# Exploring a minibinder interface with a DUF4087 protein

The target is a DUF4087 domain-containing protein from Mesorhizobium, possibly a single domain of it. Its binding site spans several strands, nearby loops and a helix.

Target sequence: MENRCGWLANPTPGNWWLTDKDATWVLAAQGGAEATGMDKLPDFNPKQYVKSNGNYGYGCACVKLTTDPATKTVKSVTGGKTLPLVTCRKDKSLPSESKL

Starting minibinder, 66 residues: MSEEALKLLEIFERDFRKAGGDEDAKEYVISVVAEEFVALGLSDDELWDFLEGADEIADAYAREQQ

Modelled complex:
């Protein structure tokens, strides 16, 4: 069980990933695996969320999870907490939000 | 929780209350303190523990205002 903080993205239906300082971790992919506990991901309020594709987009969050490091996938989610967007925007270890 | 993370949580509580103890104060003070976590190179585990503590402080403060 670990905590990872970074960009939590849902850019299109059925696709979710978390990009932190180490990797882009796949939570869900259309036609692929889905982590258990997806309902425990945090809800973003409008101030903390960027709608990059209709109602889909991304925000800044910490997620409590387990991973498969070999595949860069998330196995389970047990919790999540939102962060102000500025936290991820000013974190130089994270990619630019334009790459999300 | 590390000593540094505990000190940052104490700063959060002081500044949160001073700024009015509402949701706007919470978000603003978290933004300032979370930047310090990043600047100091503190872990994501420490940031999680901070956010958990900040939520607890904010919830307790809201109950005090009833």
């Amino acid at each position: 069980m670990e905590n990872r903080c970074g960009w939590l993205a849902n850019p299109t239906p059925g696709n979710w990933w978390l990009t932190d300082k180490d990797a882009t971790w796949v939570l869900a992919a259309q036609g692929g695996a889905e982590a258990t506990g997806m309902d425990k991901l945090p809800d973003f309020n409008p101030k903390q969320y960027v709608k990059s594709n209709g109602n889909y987009g991304y925000g800044c969050a910490c997620v409590k999870l387990t991973t498969d490091p070999a595949t860069k996938t998330v196995k389970s989610v047990t919790g999540g907490k939102t962060l102000p967007l500025v936290t991820c925007r000013k974190d130089k270890s994270l990619p630019s939000e334009s790459k999300l | 929780m590390s000593e540094e993370a505990l000190k940052l949580l104490e700063i959060f509580e002081r500044d949160f209350r001073k700024a009015g103890g509402d949701e706007d104060a919470k978000e603003y003070v978290i933004s300032v303190v979370a930047e310090e976590f990043v600047a100091l190179g503190l872990s994501d585990d420490e940031l999680w523990d901070f956010l958990e503590g900040a939520d607890e402080i904010a919830d307790a403060y809201a109950r005090e205002q009833q």

Binder helix 2 runs past target Pro84, Thr87 and Lys90, while helix 3 covers the strands around target Cys5, Cys62 and Lys81. Every structure and binding effect here is computed, not measured. All changes are to the binder, and each round is built on and compared with the current lead, the best design so far.

## Round 1: p.Glu27Ile

Glu27 in helix 2 forms a salt bridge with target Lys47. What happens when it turns hydrophobic?

Prediction: The modelled interaction gets stronger, and this variant becomes the current lead. Ile27 keeps a contact with target Pro84 and adds Asn45 and Gln48, so broader packing probably outweighs the lost bridge.

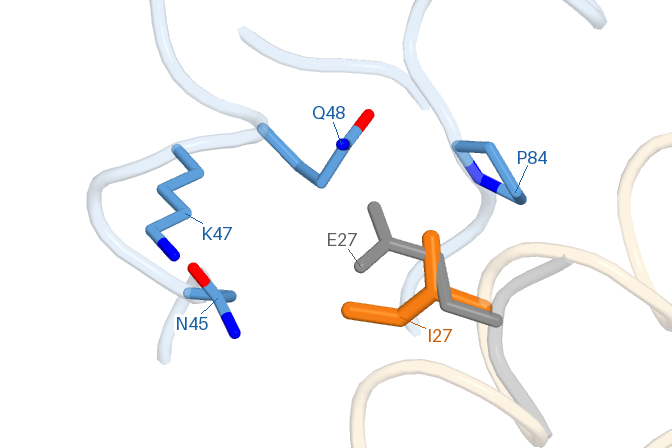
The p.Glu27Ile change (old side chain gray, new orange), with target Asn45, Lys47, Gln48 and Pro84 in blue. Only one of the repeated predictions is pictured each time, with dashes for its possible hydrogen bonds; the text goes by what most predictions agree on, which may be fewer bonds.

## Round 2: p.Asp44His/p.Asp45His/p.Asp55Gln

In helix 3, Asp44 pairs with target Lys21 and hydrogen-bonds to the Cys5 backbone. Asp45 hydrogen-bonds to target Asn3, and Asp55 pairs with target Lys81. Can other polar residues substitute?

Prediction: The variant scores far below the current lead, with no reliable binding mode. Losing three acids at a lysine-rich site may be responsible.

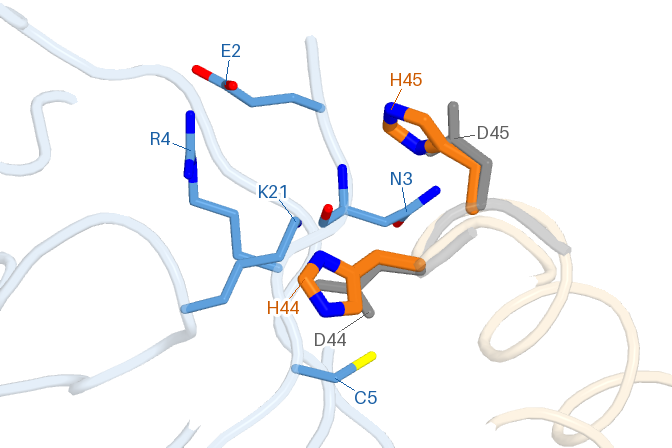
Changes p.Asp44His/p.Asp45His overlaid on the lead's pose, near target Asn3, Cys5 and Lys21.

## Round 3: p.Val38Leu/p.Asp44Asn/p.Asp45Glu

Val38 touches target Asp91, while Asp44 and Asp45 engage the target's Asn3–Cys5 strand. What do conservative replacements do?

Prediction: Predicted affinity is about level, and the current lead stays. Asn44 forms backbone hydrogen bonds with target Asn3, which Glu45 only grazes. These may offset the lost salt bridge and reduced packing by binder Leu47 and Leu51.

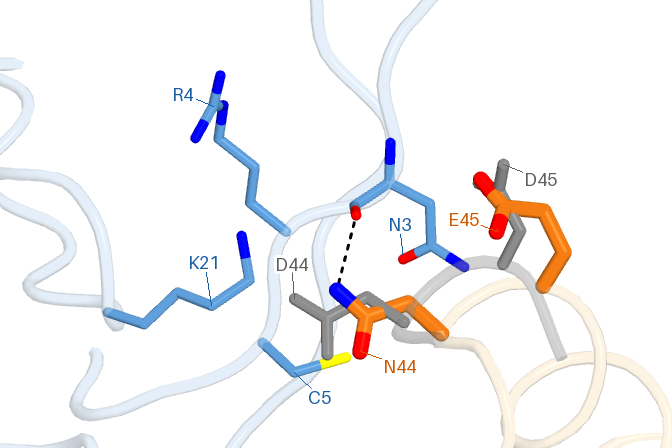
Changes p.Asp44Asn/p.Asp45Glu beside target Asn3, Arg4, Cys5 and Lys21.

## Round 4: p.Ile30Thr/p.Asp44Asn/p.Leu51Ile

Ile30 rests against target Pro84, Asp44 pairs with target Lys21, and Leu51 meets target Cys62, Lys81 and Leu83. How does this combination fare?

Prediction: It underperforms in silico and is dropped. Asn44 again bonds to target Asn3, but Ile51 misses target Cys62, and binder Glu35 loses its bridge to target Lys90. Several losses may add up.

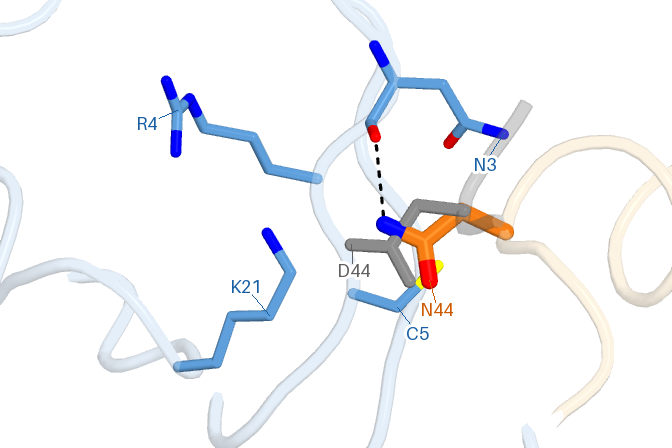
The p.Asp44Asn change with target Asn3, Arg4, Cys5 and Lys21.

## Round 5: p.Ile27Tyr/p.Leu47Tyr/p.Leu51Tyr

Ile27 touches target Asn45, Gln48 and Pro84, and both leucines contact target Cys62 and Leu83. What if all three become tyrosine?

Prediction: Predicted affinity falls steeply, and no convincing complex emerges. Bulky rings with polar tips may fit the hydrophobic patch poorly.

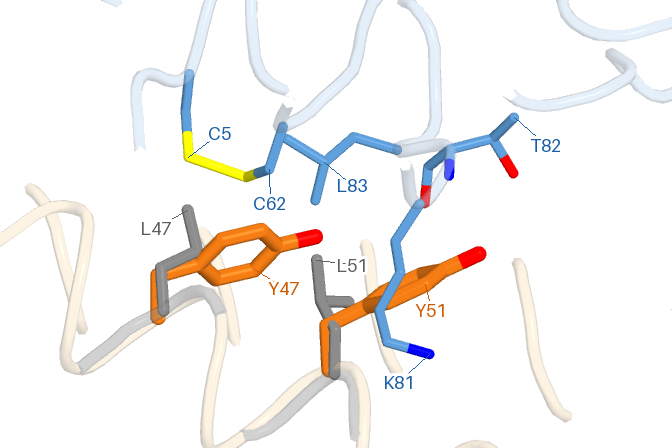
Changes p.Leu47Tyr/p.Leu51Tyr overlaid on the lead's pose, near target Cys5, Cys62, Lys81 and Leu83.

## Round 6: p.Ile30Leu/p.Leu47Lys/p.Asp55Leu

Ile30 meets target Pro84, Leu47 covers target Cys5, Cys62 and Leu83, and Asp55 pairs with target Lys81. What follows from redistributing charged and nonpolar groups?

Prediction: The modelled interaction gets much weaker, leaving the binder's placement uncertain. Burying lysine and removing a salt bridge are both plausible costs.

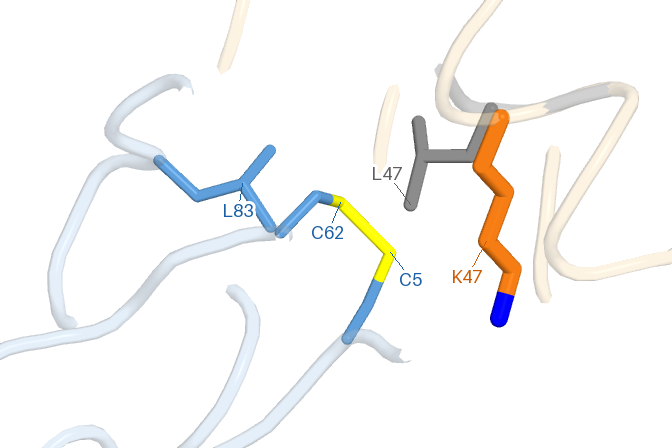
The p.Leu47Lys change overlaid on the lead's pose, with target Cys5, Cys62 and Leu83.

## Round 7: p.Glu35Gln/p.Val38Phe/p.Asp44Asn

Glu35 and Asp44 pair with target Lys90 and Lys21, respectively, and Val38 touches target Asp91. How do two amides and a ring compare?

Prediction: They score far below the current lead and yield no dependable pose. Asn44 is tolerated in round 3, so suspicion falls on Gln35, Phe38 or the combined loss of charge.

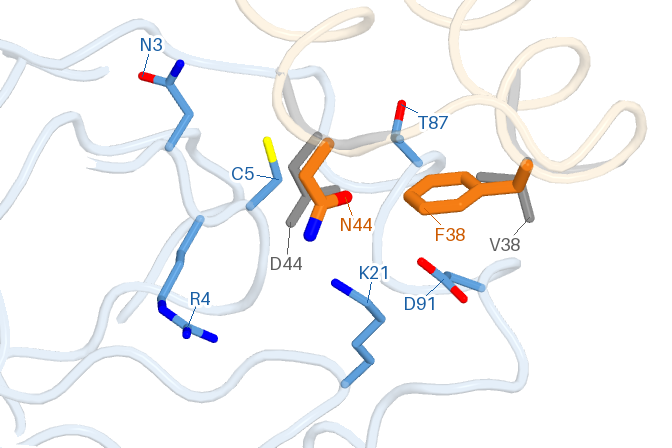
Changes p.Val38Phe/p.Asp44Asn overlaid on the lead's pose, near target Cys5, Lys21, Thr87 and Asp91.

## Round 8: p.Trp48Leu

Trp48 in helix 3 spreads across target Asn3, Cys62–Lys64 and Gly79–Lys81. What does a smaller hydrophobic residue do here?

Prediction: This variant is predicted to bind much more weakly. Leu48 misses target Val63, Gly79 and Gly80, and a new bridge from binder Glu52 to target Lys64 does not compensate. Glycines leave the backbone exposed, which likely suits a broad, flat ring.

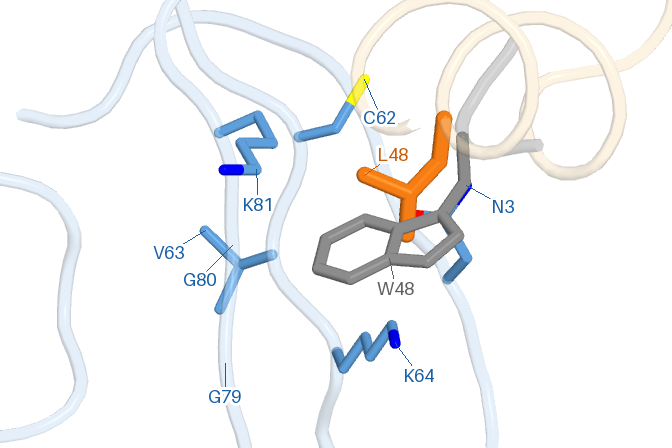
The p.Trp48Leu change with target Asn3, Cys62–Lys64 and Gly79–Lys81.

## Round 9: p.Asp44Val

Asp44 engages target Cys5 and Lys21 but also lies near the like-charged target Asp20. What is the net effect of valine?

Prediction: Predicted affinity falls sharply, without a trustworthy pose. Valine's side chain offers neither hydrogen bond nor charge, which presumably outweighs any relief from repulsion.

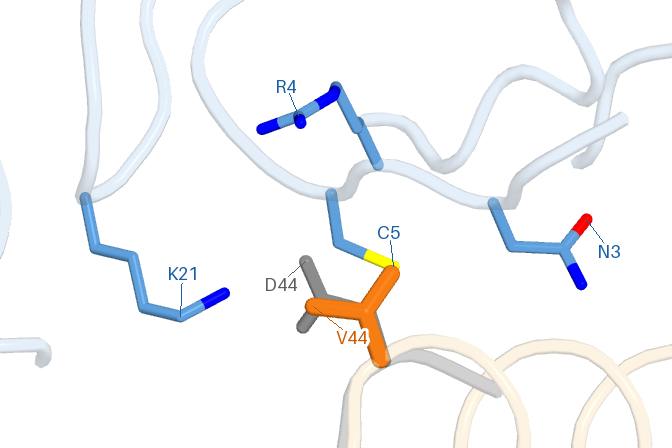
The p.Asp44Val change overlaid on the lead's pose, with target Arg4, Cys5 and Lys21.

## Round 10: p.Leu47Phe

Leu47 sits against target Cys5, Cys62 and Leu83. How does this patch receive an aromatic ring?

Prediction: The variant underperforms in silico. Phe47 reaches target Thr87 but gives up Cys62, suggesting that leucine's shape fits better.

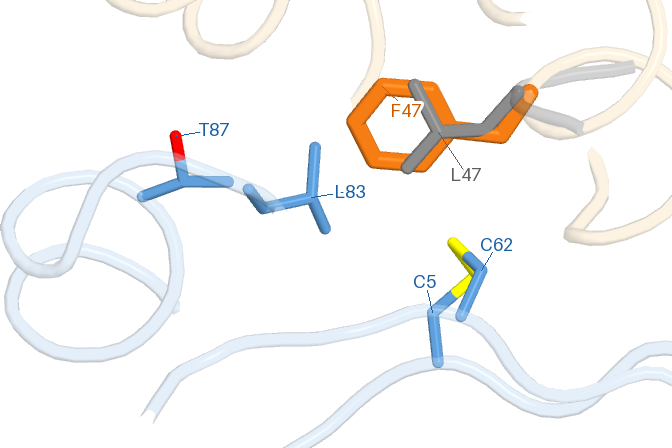
The p.Leu47Phe change with target Cys5, Cys62, Leu83 and Thr87.

## Round 11: p.Ile30Phe

Ile30 touches only Pro84 on the target. What does a larger side chain bring?

Prediction: The modelled interaction gets weaker. Phe30 adds target Leu83, but binder Ile27 loses target Pro84 and binder Trp48 loses target Val63. The ring may nudge both helices out of place.

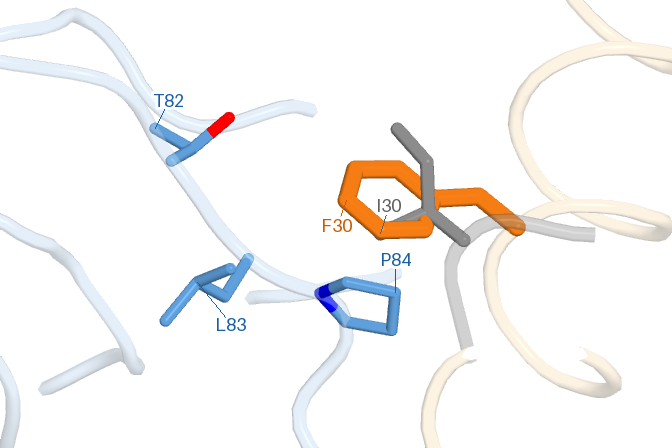
The p.Ile30Phe change beside target Thr82, Leu83 and Pro84.

## Round 12: p.Ile30Phe/p.Leu51Ala/p.Asp55Ser

Ile30 contacts target Pro84, Leu51 covers target Cys62 and Leu83, and Asp55 pairs with target Lys81. What if helix 2 gains bulk while helix 3 sheds it?

Prediction: The design scores far below the current lead and cannot be placed reliably. Lost packing and charge on helix 3 probably compound the cost of Phe30.

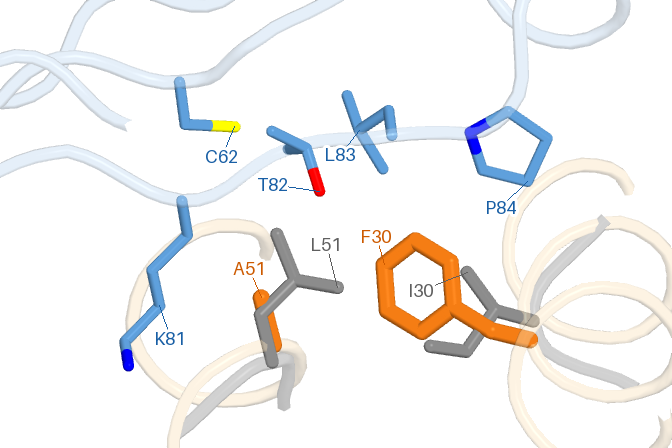
Changes p.Ile30Phe/p.Leu51Ala overlaid on the lead's pose, near target Cys62 and Lys81–Pro84.

## Round 13: p.Ile30Thr/p.Ser31Ala/p.Val38Ile

Ile30 and Ser31 both touch target Pro84, and Val38 meets target Asp91. How do these helix 2 changes fare together?

Prediction: Predicted affinity rises, and all three carry forward into the current lead. Their target partners stay the same, so contacts do not explain the gain. Alanine may stabilize the helix, but no change is tested alone.

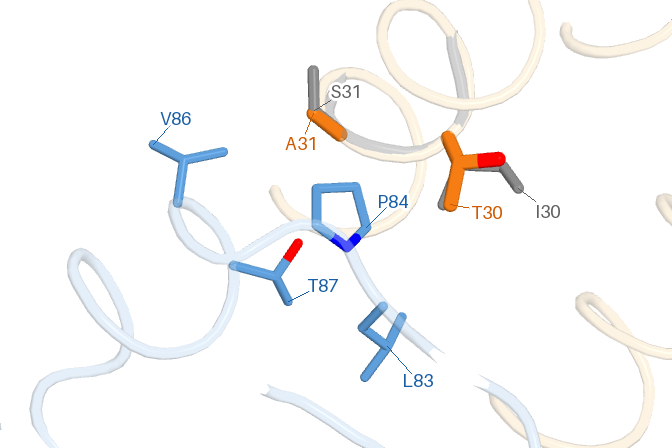
Changes p.Ile30Thr/p.Ser31Ala with target Leu83, Pro84, Val86 and Thr87.

## Round 14: p.Leu40Ala/p.Trp48Phe/p.Glu56Ala

Leu40 and Glu56 have no consistent target partners, while Trp48 spans target Asn3, Cys62–Lys64 and Gly79–Lys81. What do two alanines and a smaller ring do?

Prediction: The variant is predicted to bind more weakly. Phe48 still covers the target glycines but loses Val63. Reduced coverage would agree with round 8, though the alanines may contribute.

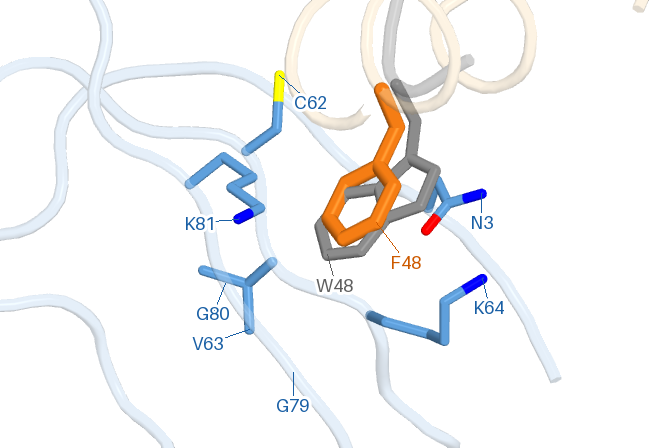
The p.Trp48Phe change with target Asn3, Cys62–Lys64 and Gly79–Lys81.

## Round 15: p.Asp44Thr

Asp44 bonds to the target's Cys5 backbone and Lys21. Can a hydroxyl group take over?

Prediction: Threonine underperforms badly in silico, giving no credible complex. Like valine, it is uncharged and branches near the backbone, so it may lack the bonding geometry of aspartate or asparagine.

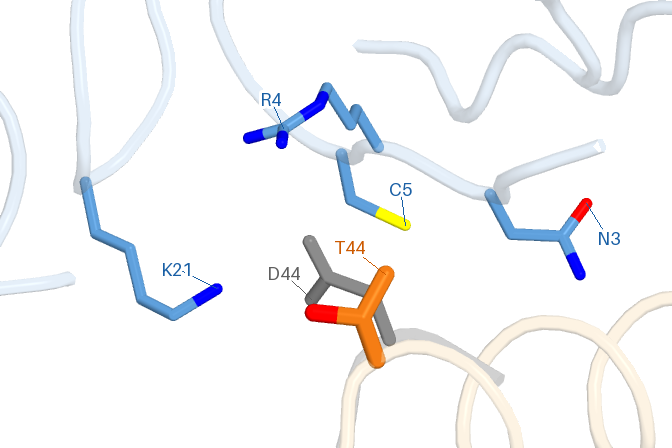
The p.Asp44Thr change overlaid on the lead's pose, with target Arg4, Cys5 and Lys21.

## Round 16: p.Ile38Leu/p.Leu47Phe/p.Leu51Tyr

Ile38 touches target Asp91, while Leu47 and Leu51 share target Cys62 and Leu83. What comes of an isomer swap and two rings?

Prediction: The modelled interaction gets far weaker, and its geometry is uncertain. Phe47 is unfavorable alone in round 10, and Tyr51 may crowd the same patch further.

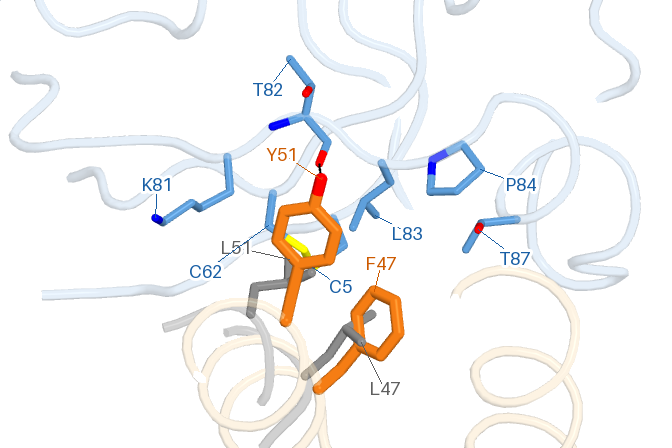
Changes p.Leu47Phe/p.Leu51Tyr near target Cys5, Cys62, Lys81 and Leu83.

## The resulting design: p.Glu27Ile/p.Ile30Thr/p.Ser31Ala/p.Val38Ile

The best design combines rounds 1 and 13. It is predicted to bind far more tightly than the start, with a confidently modelled interface.

Final sequence: MSEEALKLLEIFERDFRKAGGDEDAKIYVTAVVAEEFIALGLSDDELWDFLEGADEIADAYAREQQ

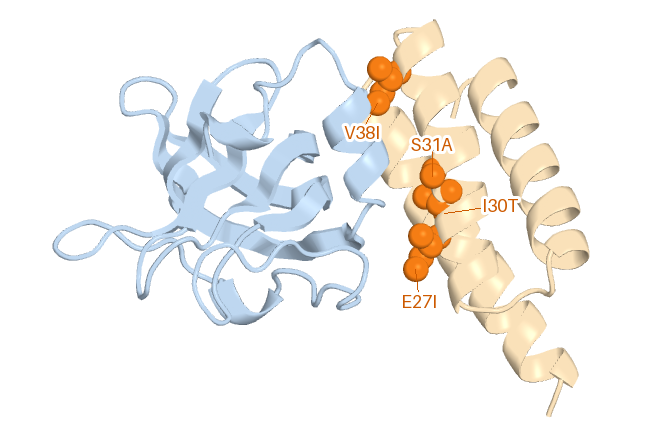
The whole final complex, with the target pale blue, the binder pale orange and the changed side chains as orange spheres.

## What this target wants from a binder

On binder helix 3, the predictions favor tryptophan at 48 over the target's glycines, and leucines at 47 and 51 against target Cys62 and Leu83. Position 44 suits aspartate, which engages target Cys5 and Lys21, although asparagine is tolerated in one combination. Acids at binder positions 35 and 55 pair with target lysines and seem worth keeping, but neither is tested alone.

On helix 2, the predictions favor isoleucine at 27 and, as a group, Thr30, Ala31 and Ile38. Across the binder, they disfavor phenylalanine at 30 or 47, valine or threonine at 44, and smaller residues at 48. Combinations that put tyrosine or lysine on the hydrophobic patch, or remove several interface acids, also score far below the lead.